# Design review: a nanobody against the head-to-tail stopper

The site on the head-to-tail stopper poses a mixed chemical problem. Hydrophobic side chains lie among acidic groups, amides and loop backbone, spread over helix, strands and loops. A binder has to cover nonpolar surface while compensating the polar groups it takes away from water.

Target sequence: MDPQKFRKKPLVIEAMRFTGSMNSAEQIAAWCGGRADFDPKPSDPTDANVSIAIPTLEGTMRASCGDYVIRGVQGEFYPCKPDIFEATYEAAD

Starting nanobody (VHH): EVQLLESGGGLVQPGGSLRLSCAASGFTGDVDFSSWVRQAPGKGPEWVSGISDDGGFTYYADSVKGRFTISRDNSKNTLYLQMNSLRAEDTAVYYCARHVYISSGKFKLYRGQGTLVTVSS

All structures and effects described here come from computation, and none from experiment. Residues are numbered sequentially along each chain, without an antibody numbering scheme. Each design is compared with its parent, the best design up to that point.

## F33V

F33V, in CDR1, leaves predicted binding about the same. The model cannot place the nanobody reliably with either phenylalanine or the smaller valine, so there are no contacts to compare. The starting design remains the parent.

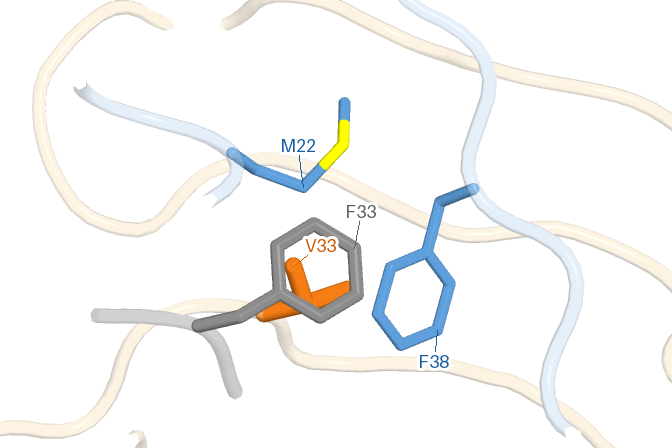
F33V is shown with the old side chain in gray, the new one in orange, and target Met22 and Phe38 in blue. Only one of the repeated predictions is pictured each time, with dashes for its possible hydrogen bonds; a bond that most other predictions lack is treated as absent in the text.

## D32M

D32M, also in CDR1, is predicted to weaken binding. A short acidic side chain becomes a long nonpolar one, but neither design has a dependable pose, so contacts cannot explain the loss. The binder keeps Asp32.

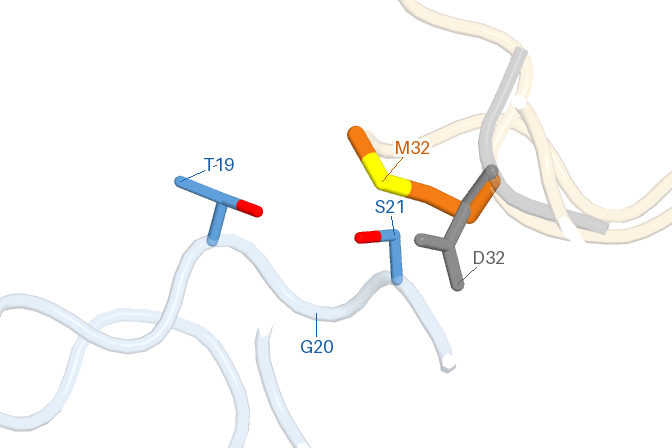
D32M is shown near target Thr19, Gly20 and Ser21, with the old binder laid onto the new pose.

## L109I

With L109I in CDR3, predicted affinity rises. The nanobody now takes a defined position, with its Ile109 against target loop residues Thr46 and Asp47. Isoleucine is the same size as leucine but branches closer to the backbone, which may steady CDR3 or fit this loop better. The edit is carried forward.

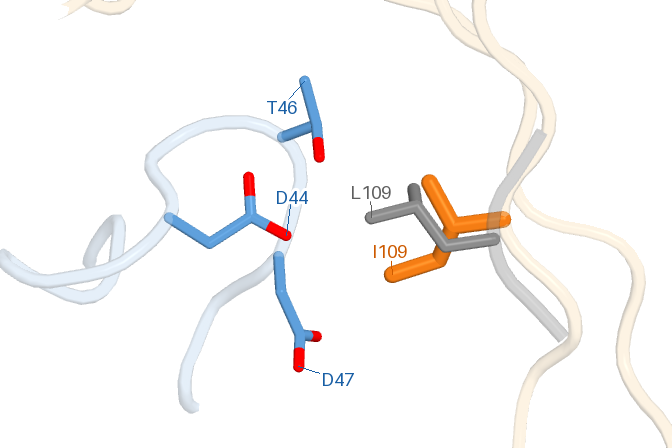
L109I is shown with target Asp44, Thr46 and Asp47.

## Y101T

The CDR3 edit Y101T gives a poorer predicted binder. The parent's Tyr101 rests against target Thr19 and Ser21, whereas threonine makes no lasting contact. The cost could lie in that lost packing or in how a β-branched residue shapes the loop, and this design does not separate the two. Tyrosine stays.

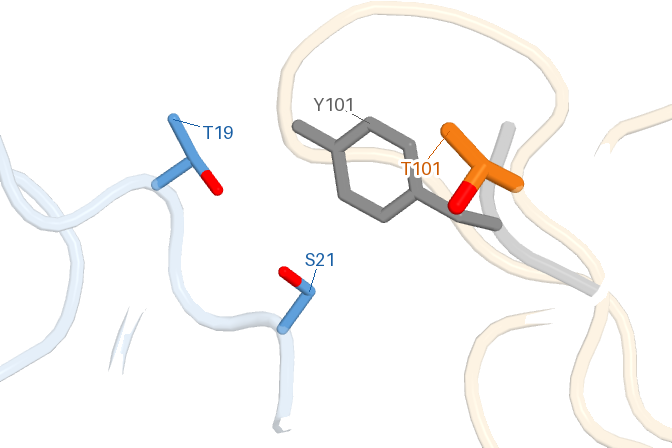
Y101T is shown beside target Thr19 and Ser21.

## D32N

D32N is predicted to weaken binding greatly. In the parent, Asp32 of CDR1 lies against target Ser21 and Met22, and hydrogen-bonds to the backbone of Met22 and Asn23 and to the Asn23 side chain. With asparagine, the model no longer finds a reliable pose.

These target residues begin a helix, where free backbone NH groups commonly favor a negative charge. Asparagine has nearly the same shape but is neutral, which suggests that the carboxylate itself matters. The edit is dropped.

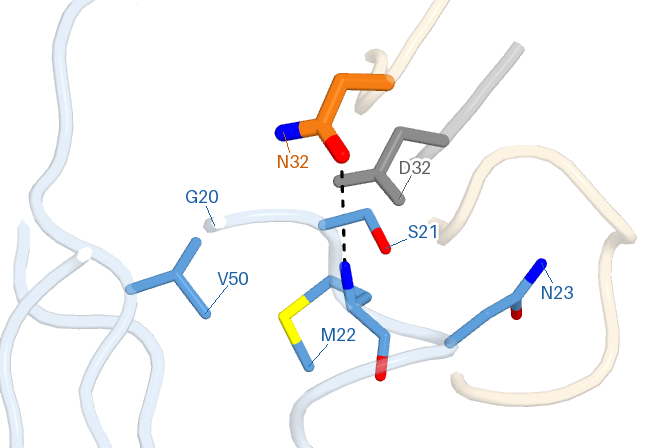
D32N is shown with target Gly20, Ser21, Met22, Asn23 and Val50.

## D54Y

The design with D54Y in CDR2 is predicted to bind more tightly. Binder Asp54 sits close to the like charge of target Glu26. Tyrosine instead packs against target Asn23, and binder Ser52 gains a hydrogen bond to Glu26. The benefit may come from reaching Asn23, from removing a carboxylate held at an awkward spot, or from both. D54Y/L109I becomes the parent.

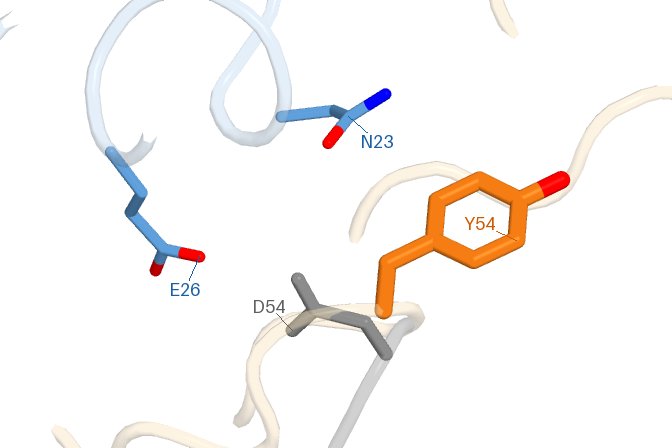
D54Y is shown next to target Asn23 and Glu26.

## Y59K

Predicted affinity holds about level with Y59K in CDR2. Binder Tyr59 touches target Met22 and hydrogen-bonds to Glu26. Lysine instead forms salt bridges with target Asp37 and Asp39 and a hydrogen bond to the Phe38 backbone.

Other contacts shift too. Binder Phe33, Ser52 and Gly55 gain contacts with target Ala48, Met22 and Glu26, respectively, while binder Phe57 and His99 lose their packing against Glu26 and Phe38. Gains and losses appear to cancel, and the parent is unchanged.

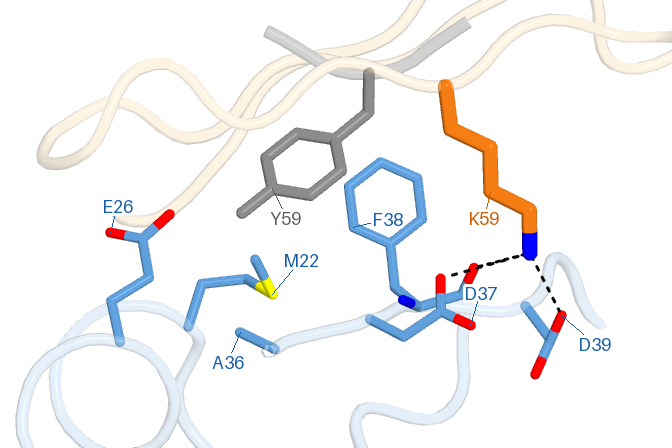
Y59K is shown with target Met22, Glu26 and Ala36 through Asp39.

## S52N

Predicted affinity falls with S52N in CDR2. Like serine, asparagine hydrogen-bonds to target Glu26, and it also packs against that residue, so no lost contact explains the result. The larger amide may crowd a space suited to a hydroxyl, or cost more to desolvate. The binder keeps Ser52.

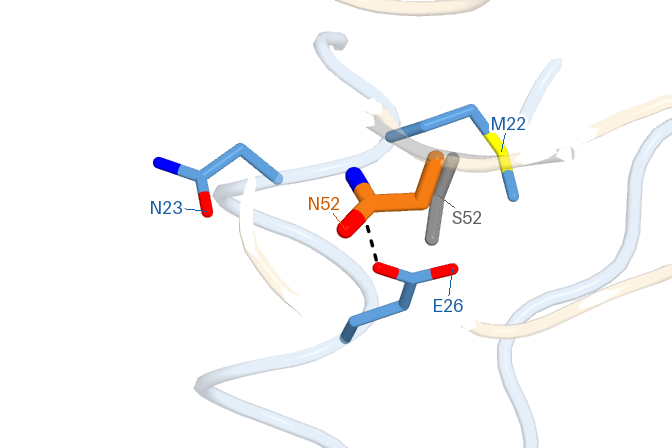
S52N is shown among target Met22, Asn23 and Glu26.

## D32T

D32T makes the nanobody far less likely to bind, by the model. The parent's Asp32 contacts target Ser21 and Met22 and bonds to the backbone of Met22 and Asn23, while the threonine design has no trustworthy pose. A hydroxyl seems no more able than an amide to replace the carboxylate at the start of this helix. Aspartate stays.

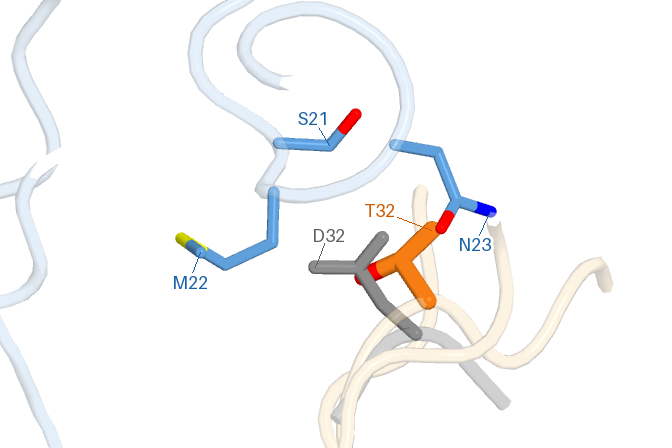
D32T is shown with target Ser21, Met22 and Asn23.

## Y101N

Y101N makes little difference to predicted binding. In this parent, Tyr101 of CDR3 hydrogen-bonds to the target Thr19 backbone and lies against Ser21, whereas asparagine only grazes Ser21. The ring's contacts therefore look dispensable, and the earlier loss with threonine may reflect its branching or the different parent. The edit is not kept.

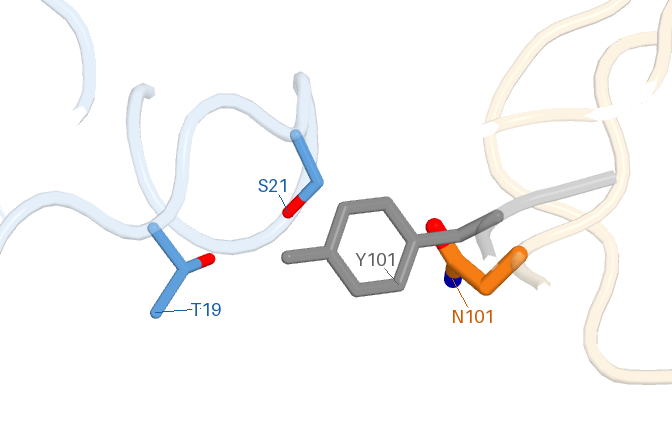
Y101N is shown near target Thr19 and Ser21.

## H99Y

H99Y, in CDR3, is predicted to strengthen binding. Histidine packs against target Phe38 and hydrogen-bonds to the Thr46 backbone. Tyrosine keeps both interactions and adds packing against Thr46, so its larger ring plausibly fills the space between strand and loop more fully.

The rest of CDR3 adjusts, which may contribute. Binder Tyr101 gains contact with target Gly20, and binder Phe107 moves from target Ser21 to Val50. Binder Gly105 loses a backbone hydrogen bond with target Thr19, and binder Arg111 leaves target Thr46. D54Y/H99Y/L109I becomes the parent.

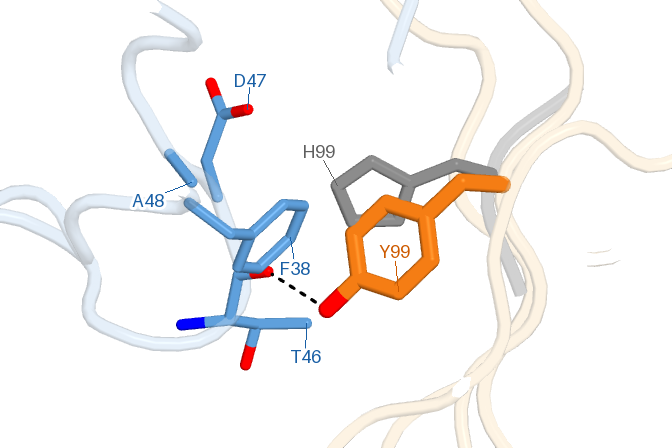
H99Y is shown with target Phe38, Thr46, Asp47 and Ala48.

## F107L

With F107L in CDR3, the nanobody is predicted to bind more weakly. Phenylalanine meets hydrophobic target Val50, while leucine lies against polar Ser21. Binder Tyr101 also loses its contacts with target Thr19 and Gly20. New contacts from binder Trp47 to target Pro45 and from binder Gly55 to target Glu26 do not make up the difference. Leucine probably lacks the reach to cover Val50, and phenylalanine stays.

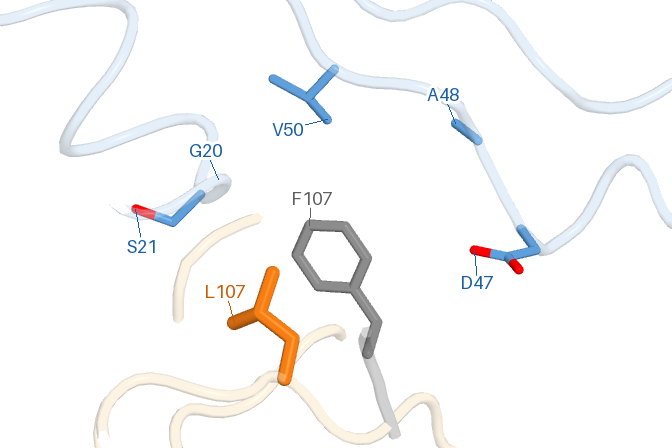
F107L is shown with target Gly20, Ser21, Asp47, Ala48 and Val50.

## Y54E

The CDR2 edit Y54E gives about as good a predicted binder as the parent. Tyrosine contacts target Asn23 and Gln27, and glutamate keeps only Asn23. Because an acid is tolerated, negative charge alone cannot explain why aspartate does less well here. Enough length to reach Asn23 is a reading that fits all three residues. The parent keeps Tyr54.

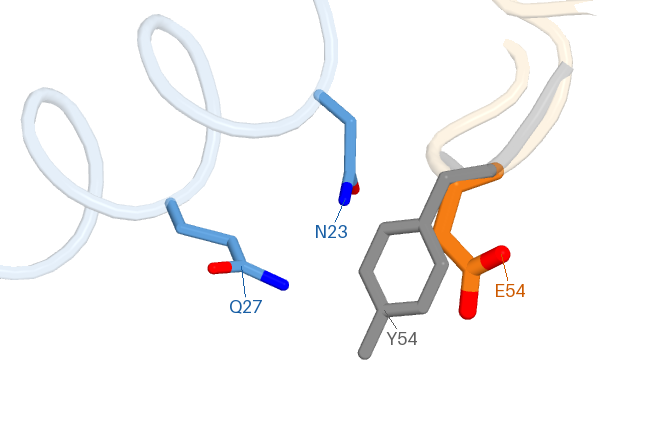
Y54E is shown beside target Asn23 and Gln27.

## F107W

F107W has no clear effect on predicted affinity. Tryptophan preserves the CDR3 contact with target Val50, and binder Trp47 gains one with target Pro45. Together with the leucine result, this suggests that the position suits an aromatic ring that reaches Val50, with no reward for extra bulk. The parent stands.

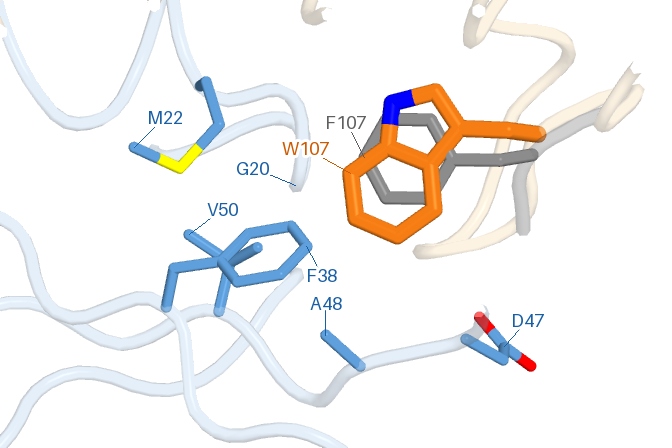
F107W is shown with target Gly20, Met22, Phe38, Asp47, Ala48 and Val50.

## F33A

Predicted affinity falls sharply with F33A in CDR1. Binder Phe33 packs against target Met22 and Phe38, which alanine scarcely reaches, probably leaving a hydrophobic gap. Added contacts from binder Trp47, Ser52 and Gly55 do not compensate, and the edit is dropped.

The neutral result for valine comes from a parent with no settled pose. Valine may retain enough bulk, or that parent may simply have little to lose.

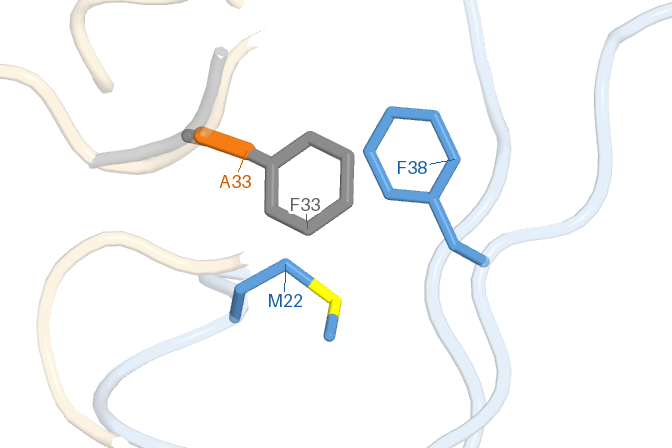
F33A is shown next to target Met22 and Phe38.

## A97I

A97I, at the base of CDR3, leaves the nanobody about as likely to bind, by the model. Both side chains only brush target Thr46, so the added bulk appears to buy little. Binder Tyr59 moves its hydrogen bond from target Glu26 to the Ala36 backbone, binder Gly55 gains one to Glu26, and binder Ile109 loses contact with Thr46. Alanine stays.

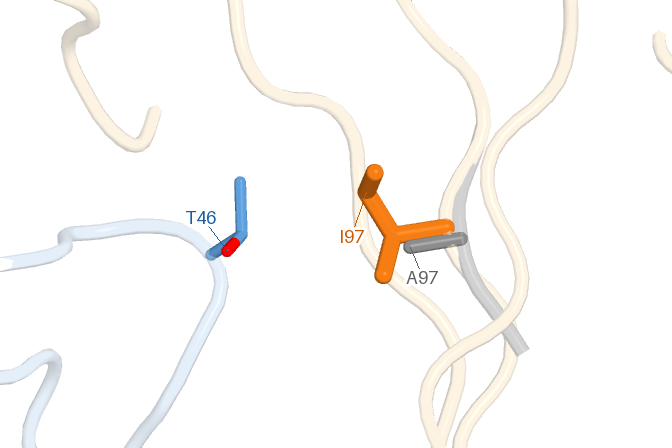
A97I is shown with target Thr46.

## S52H

S52H, in CDR2, gives a much poorer predicted binder. Histidine lies against target Met22, Asn23 and Glu26 but loses serine's hydrogen bond to Glu26. Asparagine keeps that bond and suffers less, which suggests that both small size and the hydrogen bond matter. The edit is dropped.

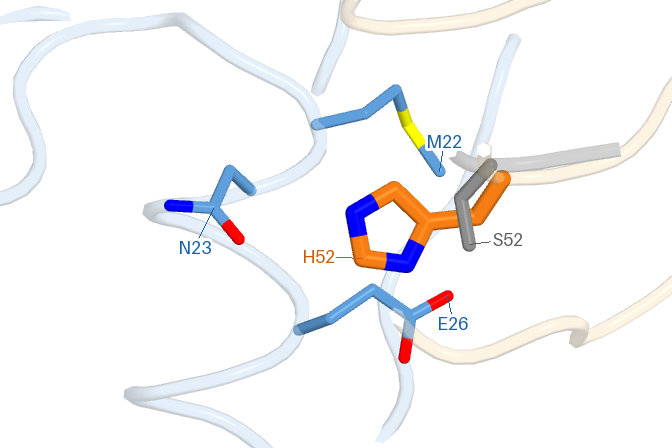
S52H is shown among target Met22, Asn23 and Glu26.

## D54Y/H99Y/L109I

The best design overall is D54Y/H99Y/L109I. It is predicted to bind far more tightly than the starting nanobody, and its interface is modelled with confidence.

Final sequence: EVQLLESGGGLVQPGGSLRLSCAASGFTGDVDFSSWVRQAPGKGPEWVSGISDYGGFTYYADSVKGRFTISRDNSKNTLYLQMNSLRAEDTAVYYCARYVYISSGKFKIYRGQGTLVTVSS

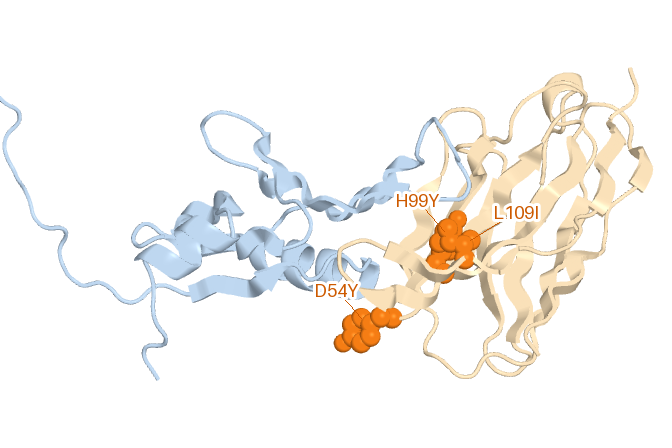
The whole final complex is shown with the target in pale blue, the binder in pale orange and the D54Y/H99Y/L109I side chains as orange spheres.

## What this target wants from a binder

The predictions favor an interface built on three binder residues. Asp32 presents a carboxylate to the backbone at the start of the target helix, Phe33 covers target Met22 and Phe38, and Ser52 offers a small hydrogen-bond donor to target Glu26.

Around them, the model prefers binder Tyr99 between target Phe38 and Thr46, and binder Ile109 against target Thr46 and Asp47. It also favors an aromatic ring at binder position 107 for target Val50, and a side chain at position 54 long enough to meet target Asn23. Binder positions 59, 97 and 101 accept lysine, isoleucine and asparagine, respectively, without predicted gain.

The predictions argue most strongly against replacing the binder's Asp32, cutting Phe33 down to alanine or enlarging Ser52, and they also disfavor Y101T and F107L. New salt bridges or extra packing do not by themselves raise predicted affinity here, so each is best weighed against the contacts it displaces and the room available.